The target is a winged helix-turn-helix domain-containing protein from Nocardioides lijunqiniae.

Target sequence, possibly one domain of the protein: MFDVQDVRLDPESRRAWRGAQEVVLSRKEFDLVHALISRAGDVVTRDELMREVWHTSFWTSSKTIDVHLGWVRRKLGDDPRAPHLITTVRGRGLRFETGERPTE

Starting nanobody, numbered sequentially rather than by an antibody scheme: QVQLQESGGGLVQPGGSLRLSCAASGSISGIVIMGWYRQAPGKQREQVATIESNGDTDYADSVKGRFTISRDNAKNTVYLQMNSLKPEDTAVYYCNAVRALRGYDFTESWGQGTQVTVSS

This is the structural model for those sequences.
């Protein structure tokens, strides 16, 4: 069970919540959030996400990550223009924020 | 713009089968994901199945083993083969396509929906 910034994720049951409300995630969306929240505060690279969620070491585009991220942000109520849960770290990857304000 | 034309819905008895089709046209270059969603009366729209441009598929648990998504790239068409249909599968089924844009942007396009009714 992970619990970060009012998001709870249970890998055993594959269930997720935002606050008191259960959120229904697709398999890929769940796996994406799981890969990020399990390393909350750390950057997870696009290479790592493709290997862990899409199970491939060979790809021509990682744009599928951006699509699933957009869907996840919508379902979790994370503002894509000013995200507080999952941020894009340009040139590096994605990070599930811990809720502490990061230094610039 | 991506335009989506659904077909194949209808009335079927429990245990029966249907095959839905969704033909994509227009600005189809850059489509990275296509899929089927459904909405029953009084319920939220839910994912049924998706297929990515690399062939990777994903299914809702409630349809796994009964439904199969496939794609014919030459026809720019995705199919949903629905077997062993149950009354709880009754819904309007919508086709969805996601086209990647420049940078990190993308757009979603939706079909008008096709009714599937499973009743005895």
């Amino acid at each position: 069970m992970f619990d970060v910034q009012d998001v709870r994720l249970d890998p055993e049951s594959r269930r997720a919540w935002r606050g008191a409300q259960e959120v229904v995630l697709s398999r890929k969306e769940f796996d994406l959030v799981h890969a990020l929240i399990s390393r909350a505060g750390d950057v997870v690279t696009r290479d790592e996400l493709m290997r862990e969620v899409w199970h491939t070491s060979f790809w021509t585009s990682s744009k599928t990550i951006d699509v699933h991220l957009g869907w996840v942000r919508r379902k979790l109520g994370d503002d894509p223009r000013a995200p507080h849960l999952i941020t894009t770290v340009r040139g590096r990857g994605l990070r599930f924020e811990t809720g502490e304000r990061p230094t610039e | 713009q991506v335009q989506l034309q659904e077909s194949g819905g209808g009335l079927v008895q429990p245990g029966g089968s249907l095959r839905l089709s969704c033909a994509a046209s227009g600005s189809i270059s850059g489509i990275v994901i296509m899929g089927w969603y459904r909405q029953a009366p009084g319920k939220q729209r839910e994912q049924v199945a998706t297929i990515e441009s690399n062939g990777d598929t994903d299914y809702a648990d409630s349809v796994k083993g009964r439904f199969t998504i496939s794609r014919d790239n030459a026809k720019n068409t995705v199919y949903l083969q629905m077997n062993s249909l149950k009354p709880e599968d009754t819904a309007v089924y919508y086709c969805n396509a996601v086209r990647a844009l420049r940078g990190y942007d993308f757009t979603e396009s939706w079909g008008q929906g096709t009714q599937v009714t499973v009743s005895s």

All structures and binding outcomes here are computed predictions, not measurements.

Trial 1. Would swapping the starting design, our baseline, for the G103E+F106Q variant improve binding?

Result: No, it is a large predicted setback. In the baseline's CDR3, Phe106 packs against Val67 and Gly70 on a target helix, while Gly103 only grazes target Lys63. The variant has no reliable pose. A polar glutamine may suit that nonpolar patch poorly, or the loop may need glycine's flexibility.

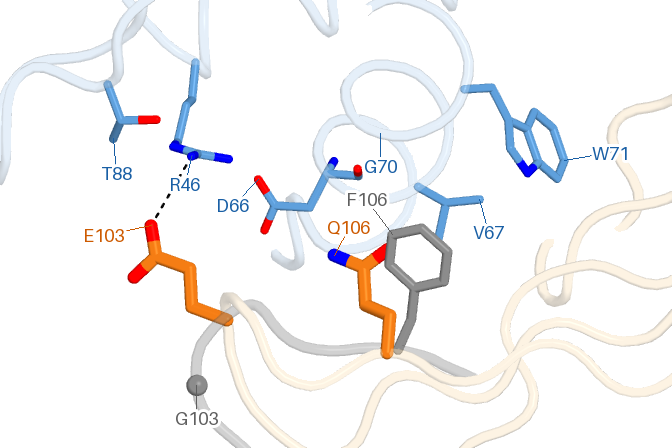
F106Q and G103E, with old side chains gray, new ones orange and target residues blue, including Asp66, Val67, Gly70 and Trp71. Only one of the repeated predictions is pictured each time, with dashes for its possible hydrogen bonds; the text follows the consensus of the predictions, so the two can differ.

Trial 2. Would you keep the I28T variant or drop it?

Result: Keep it; predicted binding improves greatly, and it becomes the baseline. Neither isoleucine nor threonine at this CDR1 position makes steady contact with the target, so contacts do not explain the gain. The smaller, polar side chain may influence how the loop sits.

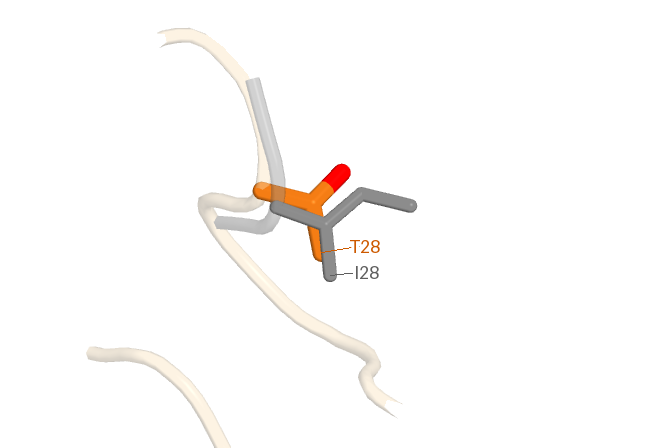
I28T, with no target residue near enough to draw.

Trial 3. Before I order E52D+Y104R, does it hurt binding?

Result: No, it is predicted to be essentially neutral, and the baseline stays. In CDR2, Glu52 hydrogen-bonds to target Trp54 and Thr64 and packs against the tryptophan; the shorter aspartate hardly reaches either. In CDR3, Tyr104 lies against target Asp66, Thr88 and Arg90. Arginine retains only Asp66 of these, forming a salt bridge, and approaches the like charge of target Arg46.

Elsewhere, binder Val32 gains packing on target Lys63 and Thr64, and binder Asn54 hydrogen-bonds to the backbone of target Ser61. The binder loses two backbone hydrogen bonds to target Lys63, along with Phe106's contact with target Asp66. Gains and losses may cancel.

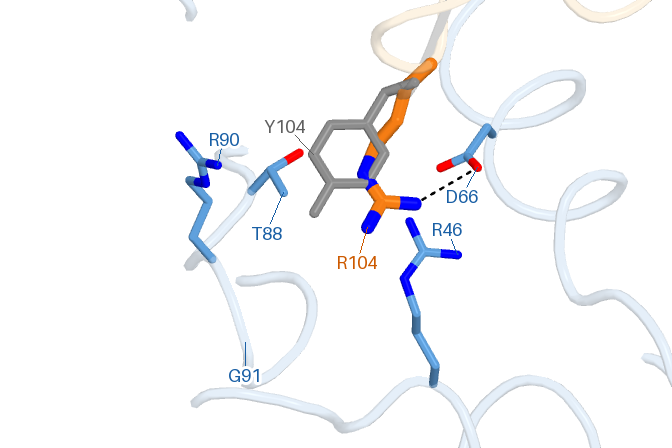
Y104R among target Arg46, Asp66, Thr88 and Arg90.

Trial 4. I need a binder at least as good as the baseline. Does V32S+F106L clear that bar?

Result: No, it is predicted to fall far short. Val32 in CDR1 only brushes target Val67, whereas binder Phe106 covers target Asp66, Val67 and Gly70. The variant cannot be placed with confidence. Leucine is hydrophobic but lacks a flat ring, which may matter over a glycine, though the serine could also be responsible.

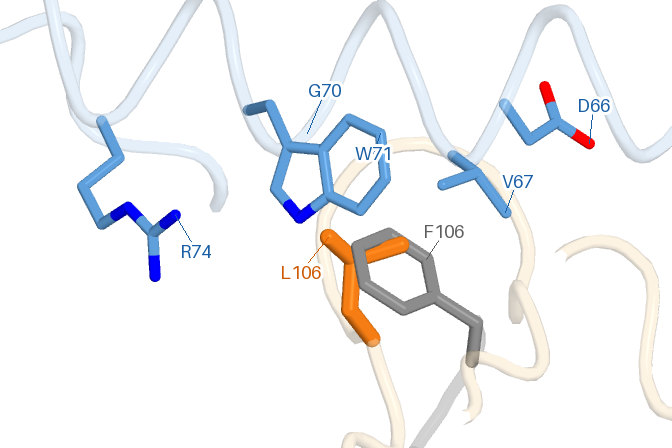
F106L beside target Asp66, Val67, Gly70 and Trp71.

Trial 5. Does E52D+N54S leave the nanobody binding better or worse than the baseline?

Result: Much worse, by prediction. Asp52 again falls short of target Trp54 and Thr64, and binder Phe106 loses contact with target Asp66. Binder position 54, in CDR2, has no steady contact as asparagine or serine. The lost Glu52 hydrogen bonds are a plausible cause if Arg104 or Asn54 compensated for them in trial 3, but neither replacement is tested alone.

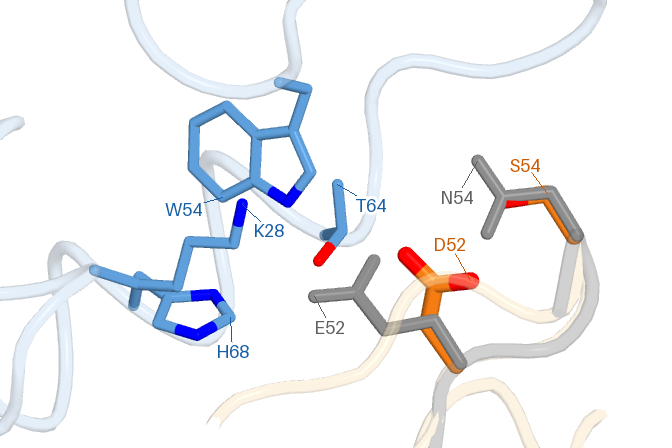
E52D and N54S near target Lys28, Trp54, Thr64 and His68.

Trial 6. Gain, loss or no change from L101V?

Result: A large predicted loss. Leu101 in CDR3 makes a backbone hydrogen bond to target Lys63, which valine scarcely touches. Binder Phe106 also loses its packing on target Asp66. Valine branches close to the backbone, so it may alter the loop's shape and disturb both contacts.

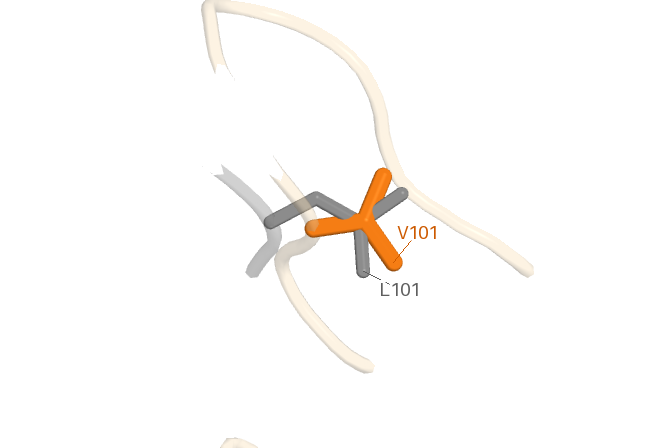
L101V, with no target residue close enough to show.

Trial 7. Would exchanging the baseline for E52K+F106W give us a better binder?

Result: No, the model predicts a severe setback and finds no dependable pose. Lysine cannot accept hydrogen bonds as binder Glu52 can at target Trp54 and Thr64, and it brings positive charge near target Lys28. Tryptophan keeps binder position 106 aromatic but may be too bulky against target Val67 and Gly70. Either could account for the result.

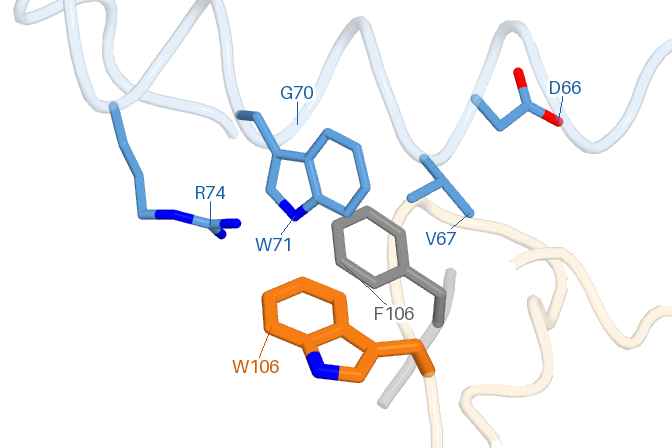
F106W beside target Val67, Gly70, Trp71 and Arg74.

Trial 8. Should we keep D58T+F106L or drop it?

Result: Drop it; predicted binding suffers badly, with no trustworthy pose. Asp58 in CDR2 forms a salt bridge with target Arg27, hydrogen-bonds to the backbone of target Lys28 and packs against that residue. Threonine gives up the charge, while leucine removes the binder's ring over target Val67 and Gly70. F106L has now appeared in two large losses, which is suggestive, but never by itself.

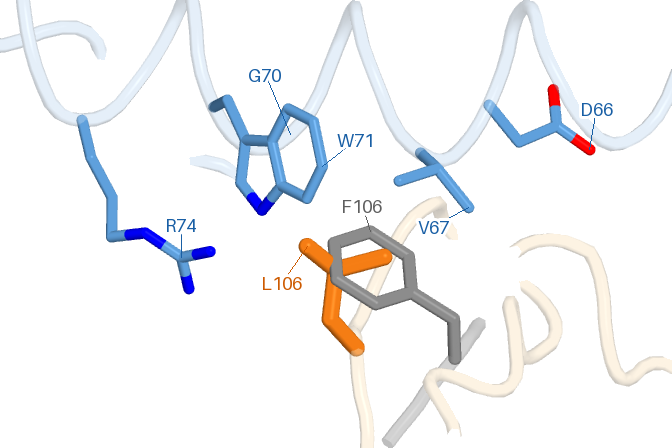
F106L with target Asp66, Val67, Gly70 and Arg74.

Trial 9. Before E52L+V98L goes on the order sheet, does it harm binding?

Result: Yes, predicted binding suffers heavily, and the variant's placement is uncertain. Leucine's side chain cannot make binder Glu52's hydrogen bonds to target Trp54 and Thr64. Val98 in CDR3 already packs against target Val67 and Trp71, so a larger residue may crowd them. The two effects cannot be separated.

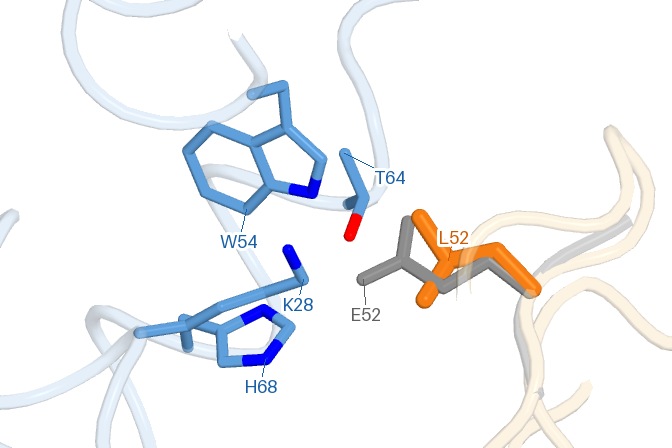
E52L near target Lys28, Trp54 and Thr64, with the variant laid onto the earlier design's pose.

Trial 10. I need to match the baseline at least. Does E108K manage that?

Result: No, it falls far short in the prediction. Glu108 in CDR3 packs against and hydrogen-bonds to target Trp71, and forms a salt bridge with target Arg74. With lysine, no convincing pose emerges. Reversing the charge probably turns attraction to the arginine into repulsion, and it removes an acceptor for the tryptophan's ring NH.

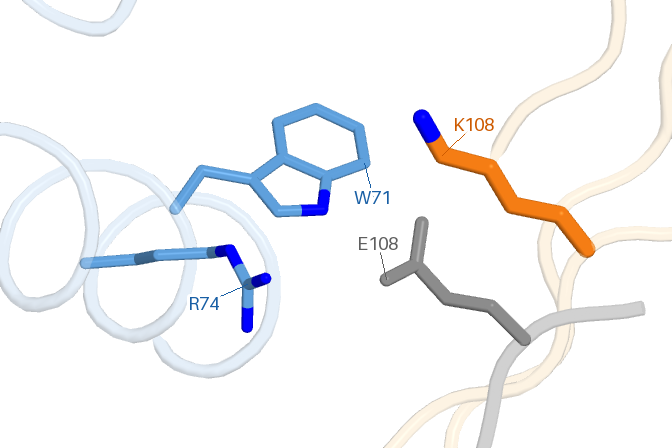
E108K beside target Trp71 and Arg74.

Trial 11. Is binding better or worse than the baseline's with E108F?

Result: Predicted binding is far worse, again without a reliable pose. Phenylalanine could in principle stack on target Trp71, but it supplies neither the hydrogen bond nor the salt bridge to target Arg74. Since a neutral residue also fares badly, repulsion alone is unlikely to explain trial 10. The site appears to need the carboxylate.

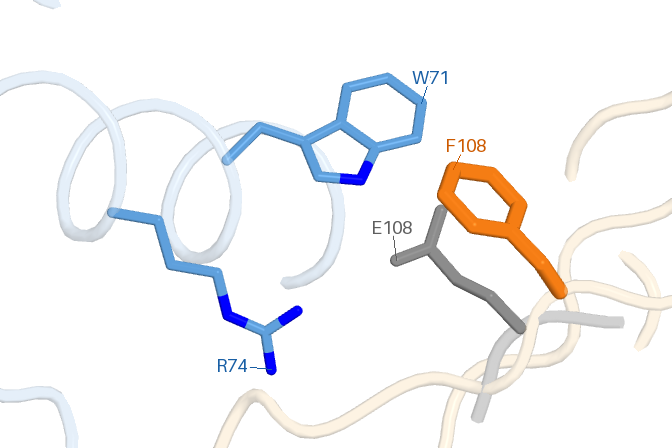
E108F beside target Trp71 and Arg74.

Trial 12. Gain, loss or no change from V98A+Y104R?

Result: A predicted gain, and both replacements enter the baseline. Binder Ala98 keeps valine's contact with target Val67 but loses target Trp71. Binder Arg104 gives up tyrosine's packing on target Thr88 and Arg90, forms a salt bridge with target Asp66, and packs against target Arg46 despite their like charges. Binder Val32 again gains packing on target Lys63 and Thr64.

The salt bridge also appeared in trial 3, so the better outcome here may reflect retaining Glu52, making room with Ala98, or both.

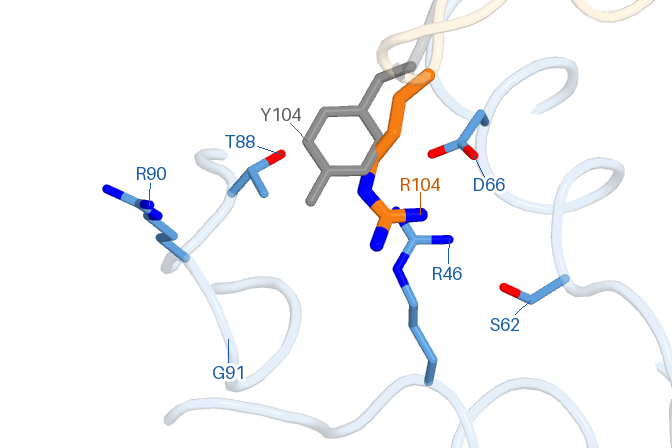
Y104R surrounded by target Arg46, Ser62, Asp66, Thr88 and Arg90.

Trial 13. Would swapping the baseline for D56S improve binding?

Result: Yes, it is a predicted improvement and becomes the baseline. Asp56 in CDR2 forms a salt bridge with target Lys28. Serine hydrogen-bonds to that lysine instead, and binder Glu52 takes over the salt bridge. The lysine thus keeps an acidic partner, and removing a neighboring negative charge may ease repulsion within the loop.

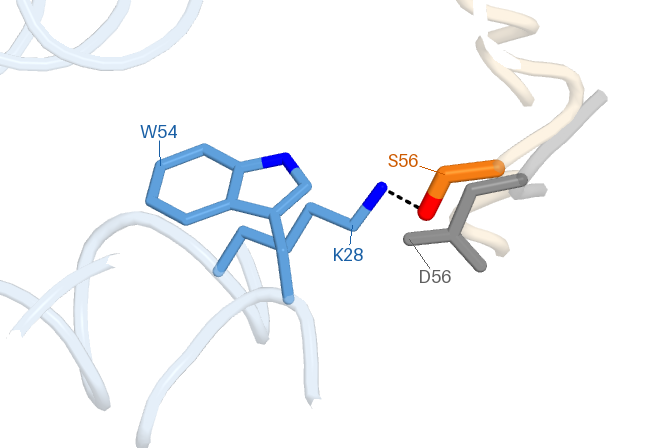
D56S near target Lys28 and Trp54.

Trial 14. Would you keep or drop D58Y+E108M?

Result: Drop it; predicted binding falls sharply and the pose becomes uncertain. In this baseline, binder Asp58 packs against target Lys28 and hydrogen-bonds to its backbone, where tyrosine may be too large. Methionine cannot reproduce binder Glu108's polar bonds to target Trp71 and Arg74. Given trials 10 and 11, losing that glutamate could be enough, so tyrosine's own effect is unknown.

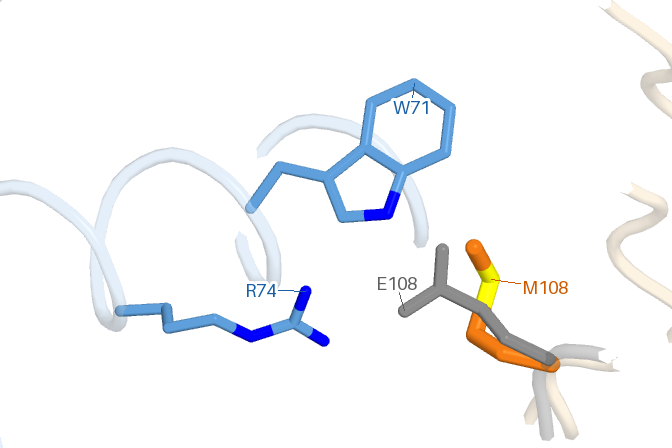
E108M beside target Trp71 and Arg74, with the variant overlaid on the earlier design's pose.

Trial 15. Before I order D58Q, does it hurt binding?

Result: No, the prediction is essentially neutral, and the baseline keeps Asp58. Glutamine preserves both contacts with target Lys28 and adds hydrogen bonds to target Ser26, His68 and the Arg27 backbone. Negative charge therefore seems unnecessary here. The extra bonds bring no evident gain, perhaps because they only replace bonds to water.

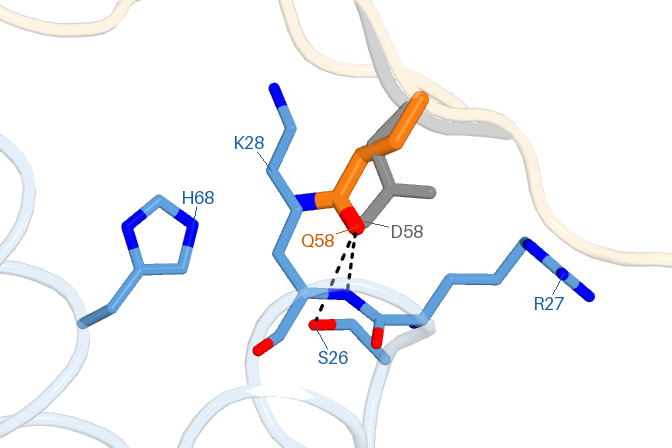
D58Q among target Ser26, Arg27, Lys28 and His68.

Trial 16. I need something at least as good as the baseline. Does F106Y qualify?

Result: Yes, it is predicted to roughly match the baseline, which keeps Phe106. That ring now packs against target Asp66, Val67, Gly70 and Trp71, and tyrosine retains all but Asp66. The shared flat ring probably does the work, with little added by the hydroxyl.

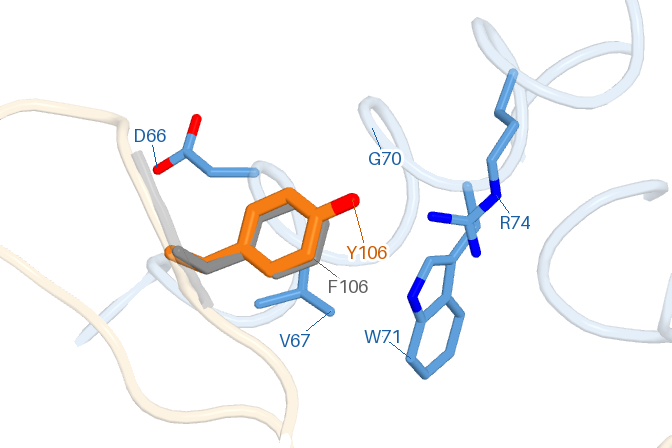
F106Y against target Asp66, Val67, Gly70 and Trp71.

The best design comes from trial 13 and carries I28T+D56S+V98A+Y104R. It is predicted to bind far better than the starting nanobody, with a confidently modelled interface.

Final sequence: QVQLQESGGGLVQPGGSLRLSCAASGSTSGIVIMGWYRQAPGKQREQVATIESNGSTDYADSVKGRFTISRDNAKNTVYLQMNSLKPEDTAVYYCNAARALRGRDFTESWGQGTQVTVSS

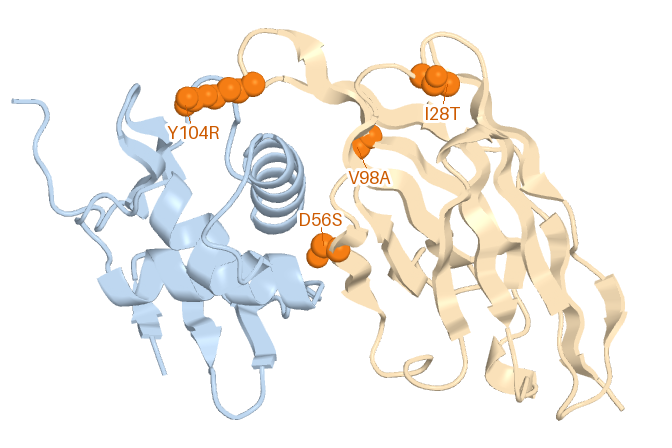
The final complex, with the target pale blue, the binder pale orange and side chains that differ from the start as orange spheres.

The predictions favor a binder that covers the target's helical patch of Val67, Gly70 and Trp71 with nonpolar side chains. Phenylalanine or tyrosine serves at binder position 106, alongside Ile33, which is never varied, and a small Ala98. Binder Val32 and Ala100 pack against target Lys63. Binder Arg104 lies against target Asp66 and Arg46, although its salt bridge is not seen in the final model and its benefit is not isolated from that of Ala98.

Around that patch, the predictions favor well-placed polar groups. The clearest need is binder Glu108, facing target Trp71 and Arg74. Binder Glu52 reaches target Trp54, Thr64 and Lys28, and appears to work best with serine at binder position 56. Binder position 58 accepts aspartate or glutamine against the target backbone. Away from the contacts, threonine is strongly favored over isoleucine at binder position 28.

The predictions argue against lysine or phenylalanine at binder position 108 and valine at 101. They also suggest caution about shortening Glu52, removing its charge, or putting glutamine, leucine or tryptophan at 106, although those replacements are only tried in pairs.